Student: The target is the YARHG domain-containing protein from a Verrucomicrobiota bacterium: MFPETRTRRLTAADVAGWDEDKLRYAINEIYARGGYDFATPEIKDIFMRLSWYNDRVVIGRSQDEAARHLSPLENANLEFLQRIRQARVH

The starting nanobody, numbered sequentially along its chain, is: QVQLVESGGGSVQAGGSLRLSCAASGNTDNVYTMGWFRQGPGKEREGVASILRVYGLTYYTDSVKGRFTISQDNAKNTIYLQMNSLKPEDTAMYFCAGFVRITLRNLKPGSWNYWGRGTQVTVSS

Structure prediction before any mutation:
Amino acid sequence: MFPETRTRRLTAADVAGWDEDKLRYAINEIYARGGYDFATPEIKDIFMRLSWYNDRVVIGRSQDEAARHLSPLENANLEFLQRIRQARVH
Amino acid sequence: QVQLVESGGGSVQAGGSLRLSCAASGNTDNVYTMGWFRQGPGKEREGVASILRVYGLTYYTDSVKGRFTISQDNAKNTIYLQMNSLKPEDTAMYFCAGFVRITLRNLKPGSWNYWGRGTQVTVSS
Repeated sequence: MFPETRTRRLTAADVAGWDEDKLRYAINEIYARGGYDFATPEIKDIFMRLSWYNDRVVIGRSQDEAARHLSPLENANLEFLQRIRQARVH
Repeated sequence: QVQLVESGGGSVQAGGSLRLSCAASGNTDNVYTMGWFRQGPGKEREGVASILRVYGLTYYTDSVKGRFTISQDNAKNTIYLQMNSLKPEDTAMYFCAGFVRITLRNLKPGSWNYWGRGTQVTVSS
């Protein structure tokens, strides 16, 4: 759903109109590409229904392990989105 | 805001089929989930089916699984409910609804944000 997170650096302008759910699921998609085994059952249930995630999830893989399977660009976007989301909460 | 307009209701004999449509208009950017609910005579509104639009994932209440299919045409901002093998128990006012959260299994009417006016479906025995 968020192909731009692996193709270019996101900017504040790119995400200015994104609500919390959109930010959260952009972050989730990046971790899913790294094979993260989601701990939250609702999130895992959604991604397990996507064939591309079923092909790459590794049971028990942590967020840290998933990040090691991501490109430098994807990790940069992950950190950017996490910072934006944290700033909006408080 | 968001307007939802249902169509396709009517009367049919048991075993028949109907297809409902729900056109959404307005600012639908944050309507991540859409669905169908129904309310029979003297009953509370209940969830029938939902679609998580961004991933195309569907969810159904048990009583309609295998008989009803929810689908979408995102270019037209429209969802559909194909209703096959209809039973008298399916008689109800059917409502289109929109939800501003990304979720798959939520068929609880009280959490949903936008509602159509409804379309009547009557199934005679």

Tutor: All structures and binding effects here are predictions from modelled interfaces, not measurements.

Student: What happens with Y32E in CDR1 and R101H in CDR3?

Tutor: This mutant comes out far behind in the prediction. In the parent sequence, binder Tyr32 hydrogen-bonds to target Asp19, and binder Arg101 forms a salt bridge with target Asp21. The mutant cannot be placed reliably. Adding an acid and removing a positive charge beside these aspartates could both hurt.

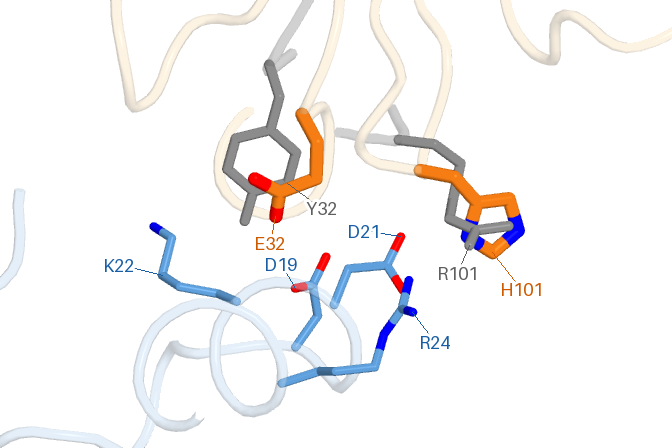
Y32E and R101H, with old side chains in gray, new ones in orange, and target Asp19, Asp21, Lys22 and Arg24 in blue. These views use one predicted model apiece and draw its polar contacts as dashes; the text goes by what most predictions agree on, which may be fewer bonds.

Student: How about N30H in CDR1, with R101K and R105S in CDR3?

Tutor: That falls behind. Binder His30 gains a hydrogen bond to target Asp19, but Lys101 only grazes target Asp21, and Ser105 gives up arginine's salt bridge to target Asp45. Keeping a positive charge at 101 does not preserve its salt bridge here.

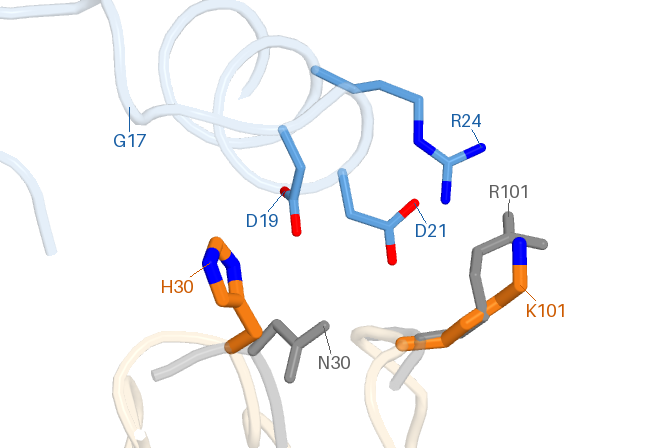
R101K and N30H beside target Gly17, Asp19, Asp21 and Arg24.

Student: And R101F alone?

Tutor: The prediction puts it far behind, with no dependable pose. Phenylalanine cannot reproduce arginine's pairing with target Asp21. This single replacement suggests that binder Arg101 is valuable even though it sits near the like charge of target Arg24.

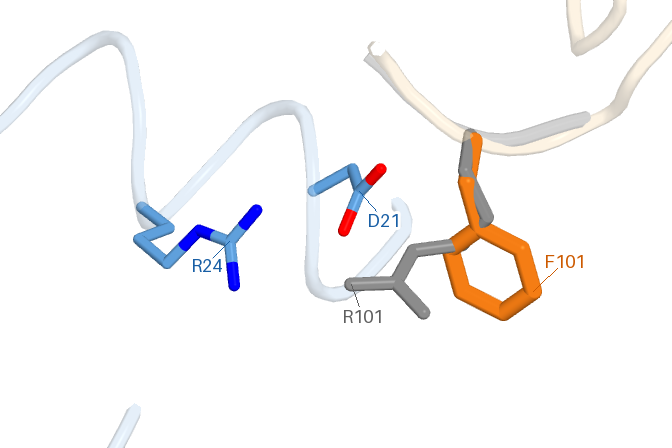
R101F laid onto the parent's pose, with target Asp21 and Arg24.

Student: What if CDR3 takes R101K, I102R and L104Y?

Tutor: It lands far behind. In the parent, binder Ile102 rests against target Asp21 and Tyr25, and Leu104 against target Arg49. A charge may fit poorly where isoleucine sits, but the mutant's placement is too uncertain to tell which replacement matters.

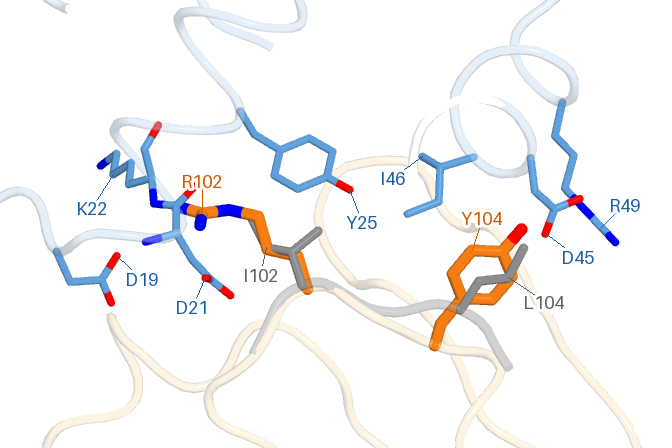
I102R and L104Y laid onto the parent's pose, near target Asp21, Tyr25 and Arg49.

Student: What do V100I and L104W do in that loop?

Tutor: They leave the mutant far behind, without a credible pose. The parent's Val100 only brushes target Asp21, while its Leu104 lies against target Arg49. Both replacements add bulk, so crowding is a possible cause.

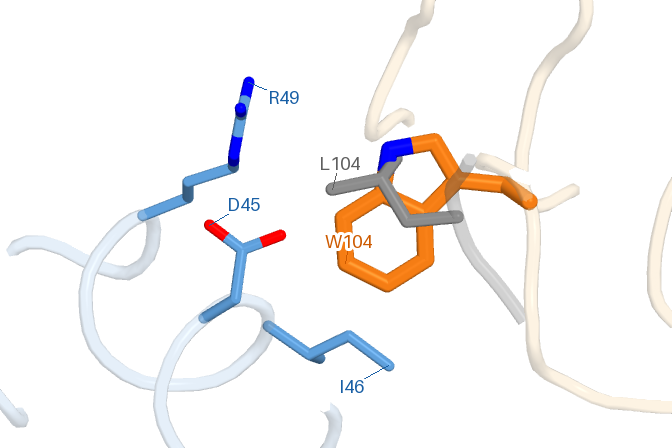
L104W laid onto the parent's pose, with target Asp45, Ile46 and Arg49.

Student: And the pair I102Y and L104Y?

Tutor: It comes out behind. Binder Tyr102 keeps the backbone hydrogen bond to target Asp21 and the packing against Asp21 and Tyr25. Binder Tyr104 stays on target Arg49 and adds a hydrogen bond to it. These contacts do not explain the decline.

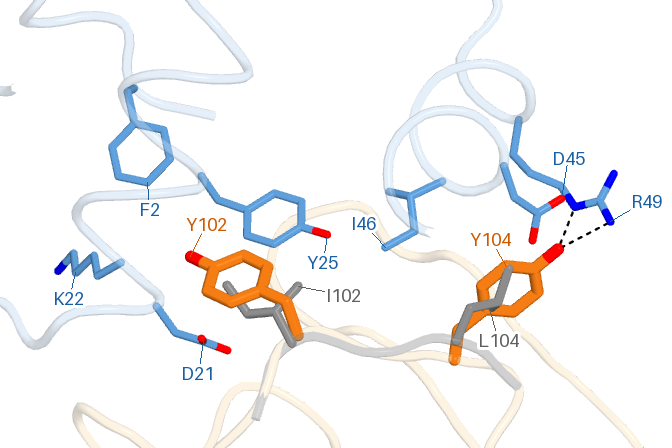
I102Y and L104Y among target Asp21, Tyr25, Ile46 and Arg49.

Student: How does a mutant with Y32F, L104G and R105N fare?

Tutor: It trails the parent sequence. Binder Phe32 still leans on target Asp19 but has no hydroxyl for the hydrogen bond. Gly104 loses the packing against target Arg49, and Asn105 loses the bridge to target Asp45. A new backbone hydrogen bond from binder Thr58 to target Arg49 apparently does not compensate.

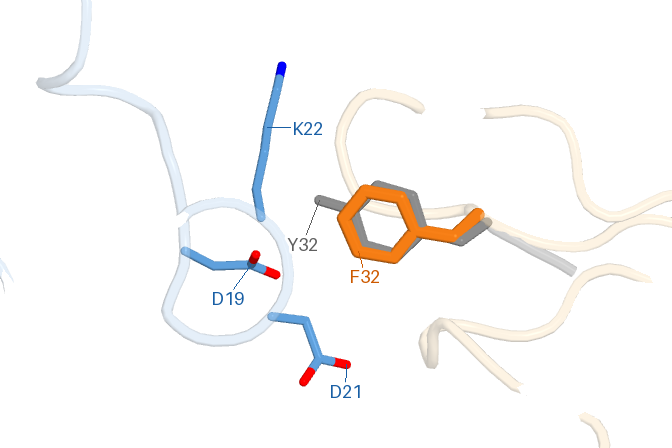
Y32F beside target Asp19, Asp21 and Lys22.

Student: What about Y32K by itself?

Tutor: The prediction places it behind. Binder Lys32 forms a salt bridge with target Asp19 in place of tyrosine's hydrogen bond and packing. I infer that a ring that can both pack and hydrogen-bond suits this spot better than a flexible opposite charge.

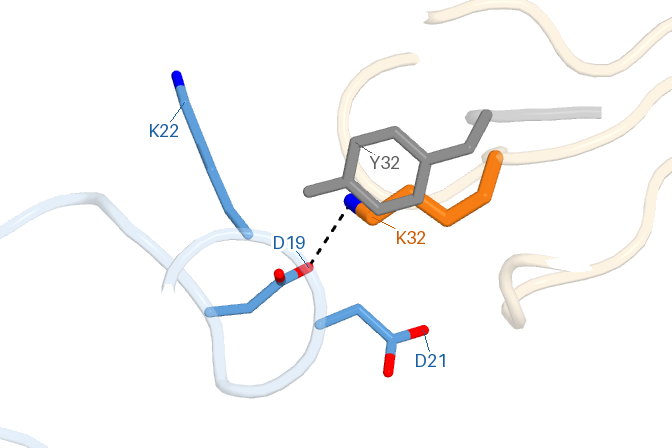
Y32K with target Asp19, Asp21 and Lys22.

Student: Suppose T58E in CDR2 comes with V100N and I102F in CDR3.

Tutor: That mutant comes out ahead and becomes the parent sequence. Binder Phe102 keeps isoleucine's contacts with target Asp21 and Tyr25, while Glu58 and Asn100 remain at the fringe of the interface. Binder Tyr32 now also reaches target Lys22, and Tyr55 hydrogen-bonds to the backbone of target Met1. An aromatic face may fit target Tyr25 better, though the gain belongs to all three replacements together.

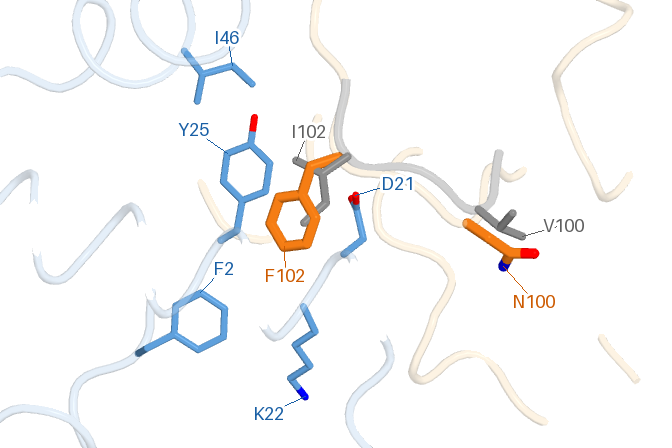
I102F and V100N with target Phe2, Asp21, Lys22, Tyr25 and Ile46.

Student: From that parent, what do R105T and G110S in CDR3 do?

Tutor: They finish about level and are not kept. Binder Thr105 loses the salt bridge to target Asp45 but also removes a positive charge near target Arg49, so the effects may cancel. Binder position 110 has no lasting contact either way.

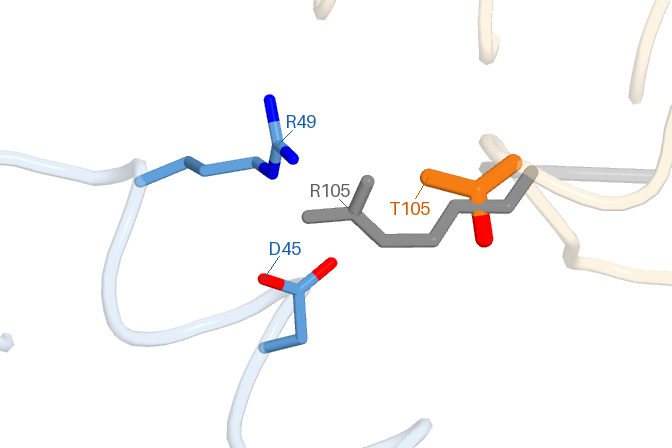
R105T beside target Asp45 and Arg49.

Student: And L52F in CDR2?

Tutor: It drops far behind. Binder Phe52 sits against target Ile46, as leucine does, and binder Tyr55 loses its hydrogen bond to target Met1. The previous mutant loses that bond too and stays level, so I suspect that the larger ring simply fits poorly.

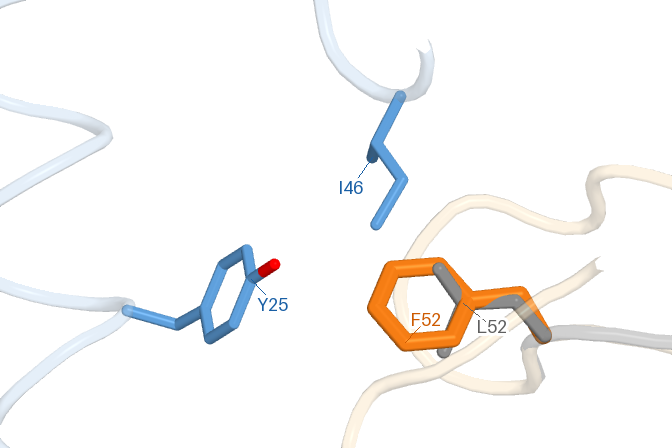
L52F with target Tyr25 and Ile46.

Student: What comes of Y32N, F102V and L104D?

Tutor: This one ends up far behind, with no trustworthy placement. The replacements remove binder rings that cover target Asp19, Lys22 and Tyr25, and introduce an acid near target Asp45. Lost packing and repulsion are both plausible, but cannot be separated.

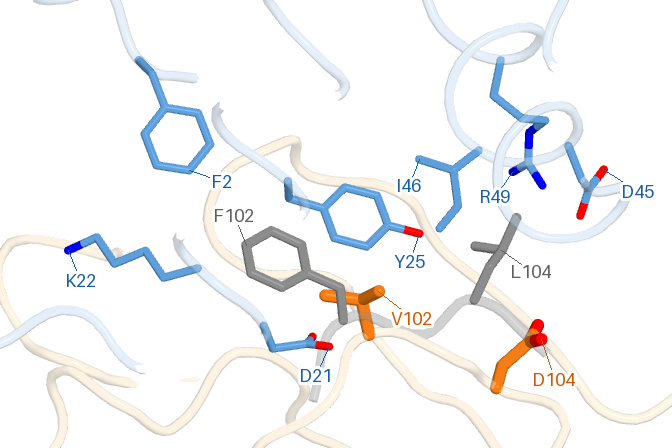
F102V and L104D laid onto the parent's pose, near target Asp21, Tyr25, Asp45 and Arg49.

Student: What if L52F is paired with F102Y?

Tutor: The pair is far behind in the prediction. The parent's contacts with target Ile46, Asp21 and Tyr25 cannot be followed, because the mutant's pose is uncertain. L52F is damaging alone, so this says little about the added hydroxyl at binder position 102.

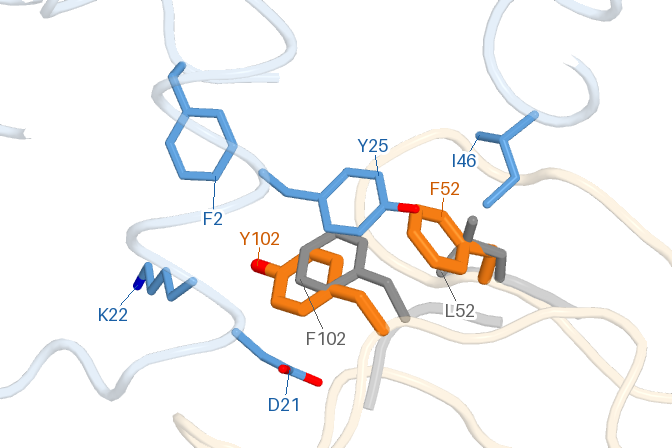
F102Y and L52F among target Phe2, Asp21, Tyr25 and Ile46.

Student: How does F99L in CDR3 compare?

Tutor: It roughly ties, and the parent sequence keeps Phe99. Neither side chain makes sustained contact with the target, which fits the lack of change.

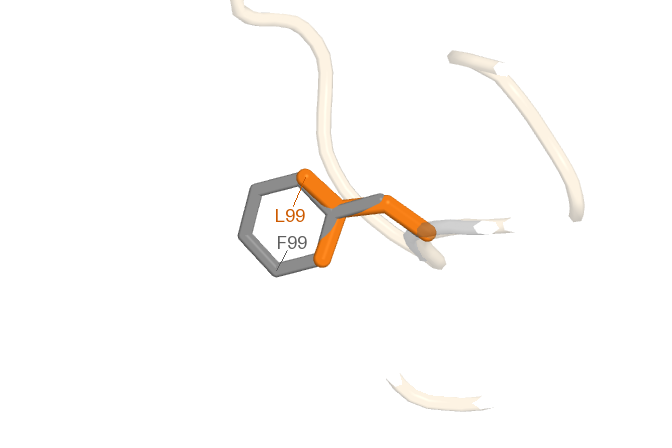
F99L, with no target residue close enough to draw.

Student: And L57E in CDR2?

Tutor: That comes out far behind. Binder Leu57 lies against target Ile46, Arg49 and Leu50. Glutamate instead forms a salt bridge with target Arg24 and a hydrogen bond with target Tyr25, in a shifted pose where binder Tyr32 loses target Asp19 and Lys22. The new polar bonds seem a poor trade for the original nonpolar fit.

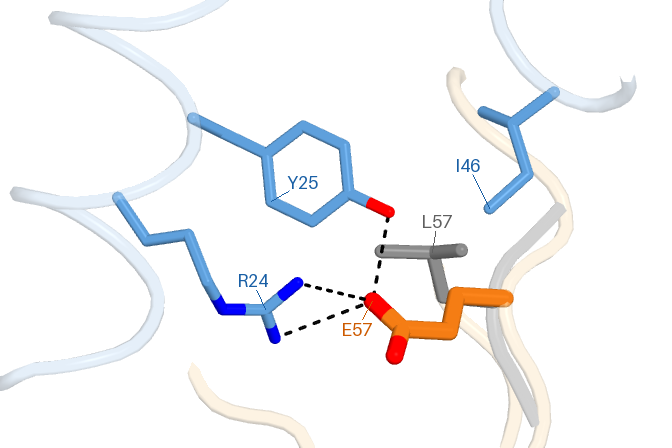
L57E, with the old binder laid onto the new pose, beside target Arg24, Tyr25 and Ile46.

Student: What about L52Y with L104I?

Tutor: The mutant falls far behind and has no convincing pose. In the parent, these leucines meet target Ile46 and Arg49, respectively. The result agrees with a ring being unwelcome at binder position 52, although isoleucine's different branching could contribute.

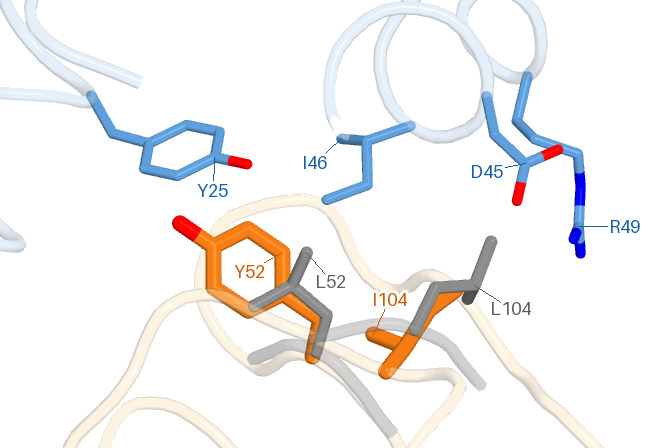
L104I and L52Y laid onto the parent's pose, with target Tyr25, Asp45, Ile46 and Arg49.

Student: How do L104F and R105G fare together?

Tutor: They come out ahead, and both enter the parent sequence. Binder Phe104 keeps the contact with target Arg49 and extends to Ile46. Gly105 gives up the bridge to target Asp45 along with the like charge near Arg49. Broader packing or a more flexible loop may help, but neither replacement appears alone.

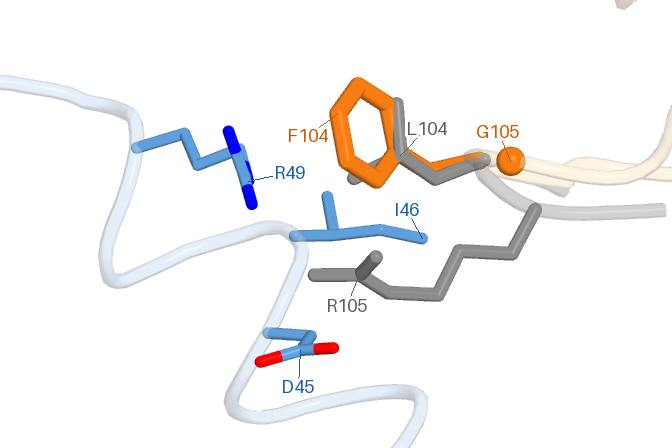
L104F and R105G beside target Asp45, Ile46 and Arg49.

Student: What does Y32H do in that background?

Tutor: It moves ahead in the prediction and is carried forward. Binder His32 retains the hydrogen bond to target Asp19 and the packing against Asp19 and Lys22. Elsewhere, binder Val54 gains a backbone-to-backbone hydrogen bond with target Met1 and contact with Phe2. Binder Phe102 reaches target Lys22, while Phe104 leaves target Ile46. The smaller ring may let the binder settle differently while still doing tyrosine's job.

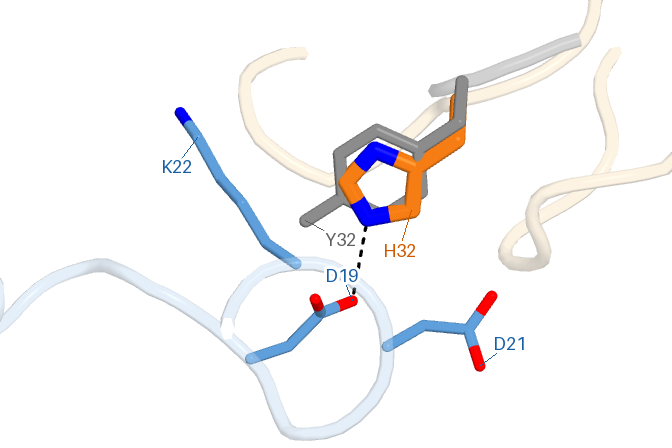
Y32H with target Asp19, Asp21 and Lys22.

Student: And V54P with L57P in CDR2?

Tutor: That mutant finishes far behind. Binder Pro54 loses the backbone bond to target Met1 and the contact with Phe2, and Pro57 no longer reaches target Leu50. Between them, binder Tyr55 loses its hydrogen bond to target Glu29 and its packing against Ile46 and Phe47. Proline lacks an amide hydrogen and restricts the backbone, so the pair probably distorts the loop.

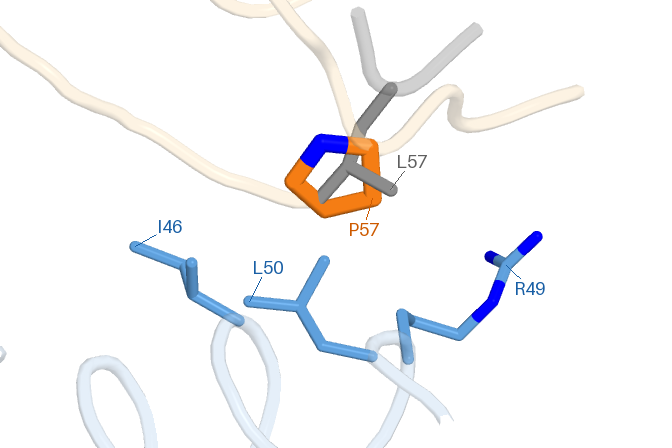
L57P beside target Ile46, Arg49 and Leu50.

Student: Which design is best overall?

Tutor: The one carrying Y32H, T58E, V100N, I102F, L104F and R105G. It comes out far ahead of the start, with a confidently predicted interface. Its sequence is: QVQLVESGGGSVQAGGSLRLSCAASGNTDNVHTMGWFRQGPGKEREGVASILRVYGLEYYTDSVKGRFTISQDNAKNTIYLQMNSLKPEDTAMYFCAGFNRFTFGNLKPGSWNYWGRGTQVTVSS

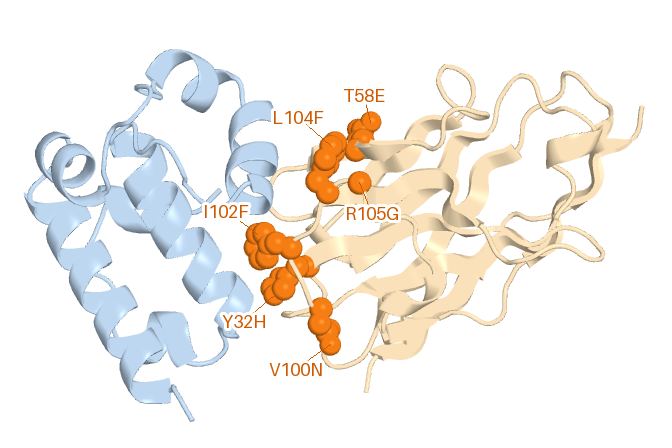
The final complex, with the target pale blue, the binder pale orange and side chains that differ from the start as orange spheres.

Student: So what does this target want from a binder?

Tutor: Around target Asp19 and Asp21, the predictions favor a hydrogen-bonding ring at binder position 32, preferably histidine, and arginine at 101. Phenylalanines at 102 and 104, against target Tyr25 and Arg49, belong to favored combinations, while the salt bridge from binder position 105 appears dispensable.

In CDR2, they favor keeping Leu52 against target Ile46, Val54 beside target Met1 and Phe2, and Leu57 against target Arg49 and Leu50. Binder Tyr55 is never replaced, but looks central, joining broad nonpolar packing with a hydrogen bond to target Glu29.

They disfavor aromatic rings at binder position 52, an acid at 57, paired prolines in CDR2, lysine at 32 and the loss of Arg101. At both 32 and 57, trading the existing packing for a new salt bridge comes out behind in the prediction.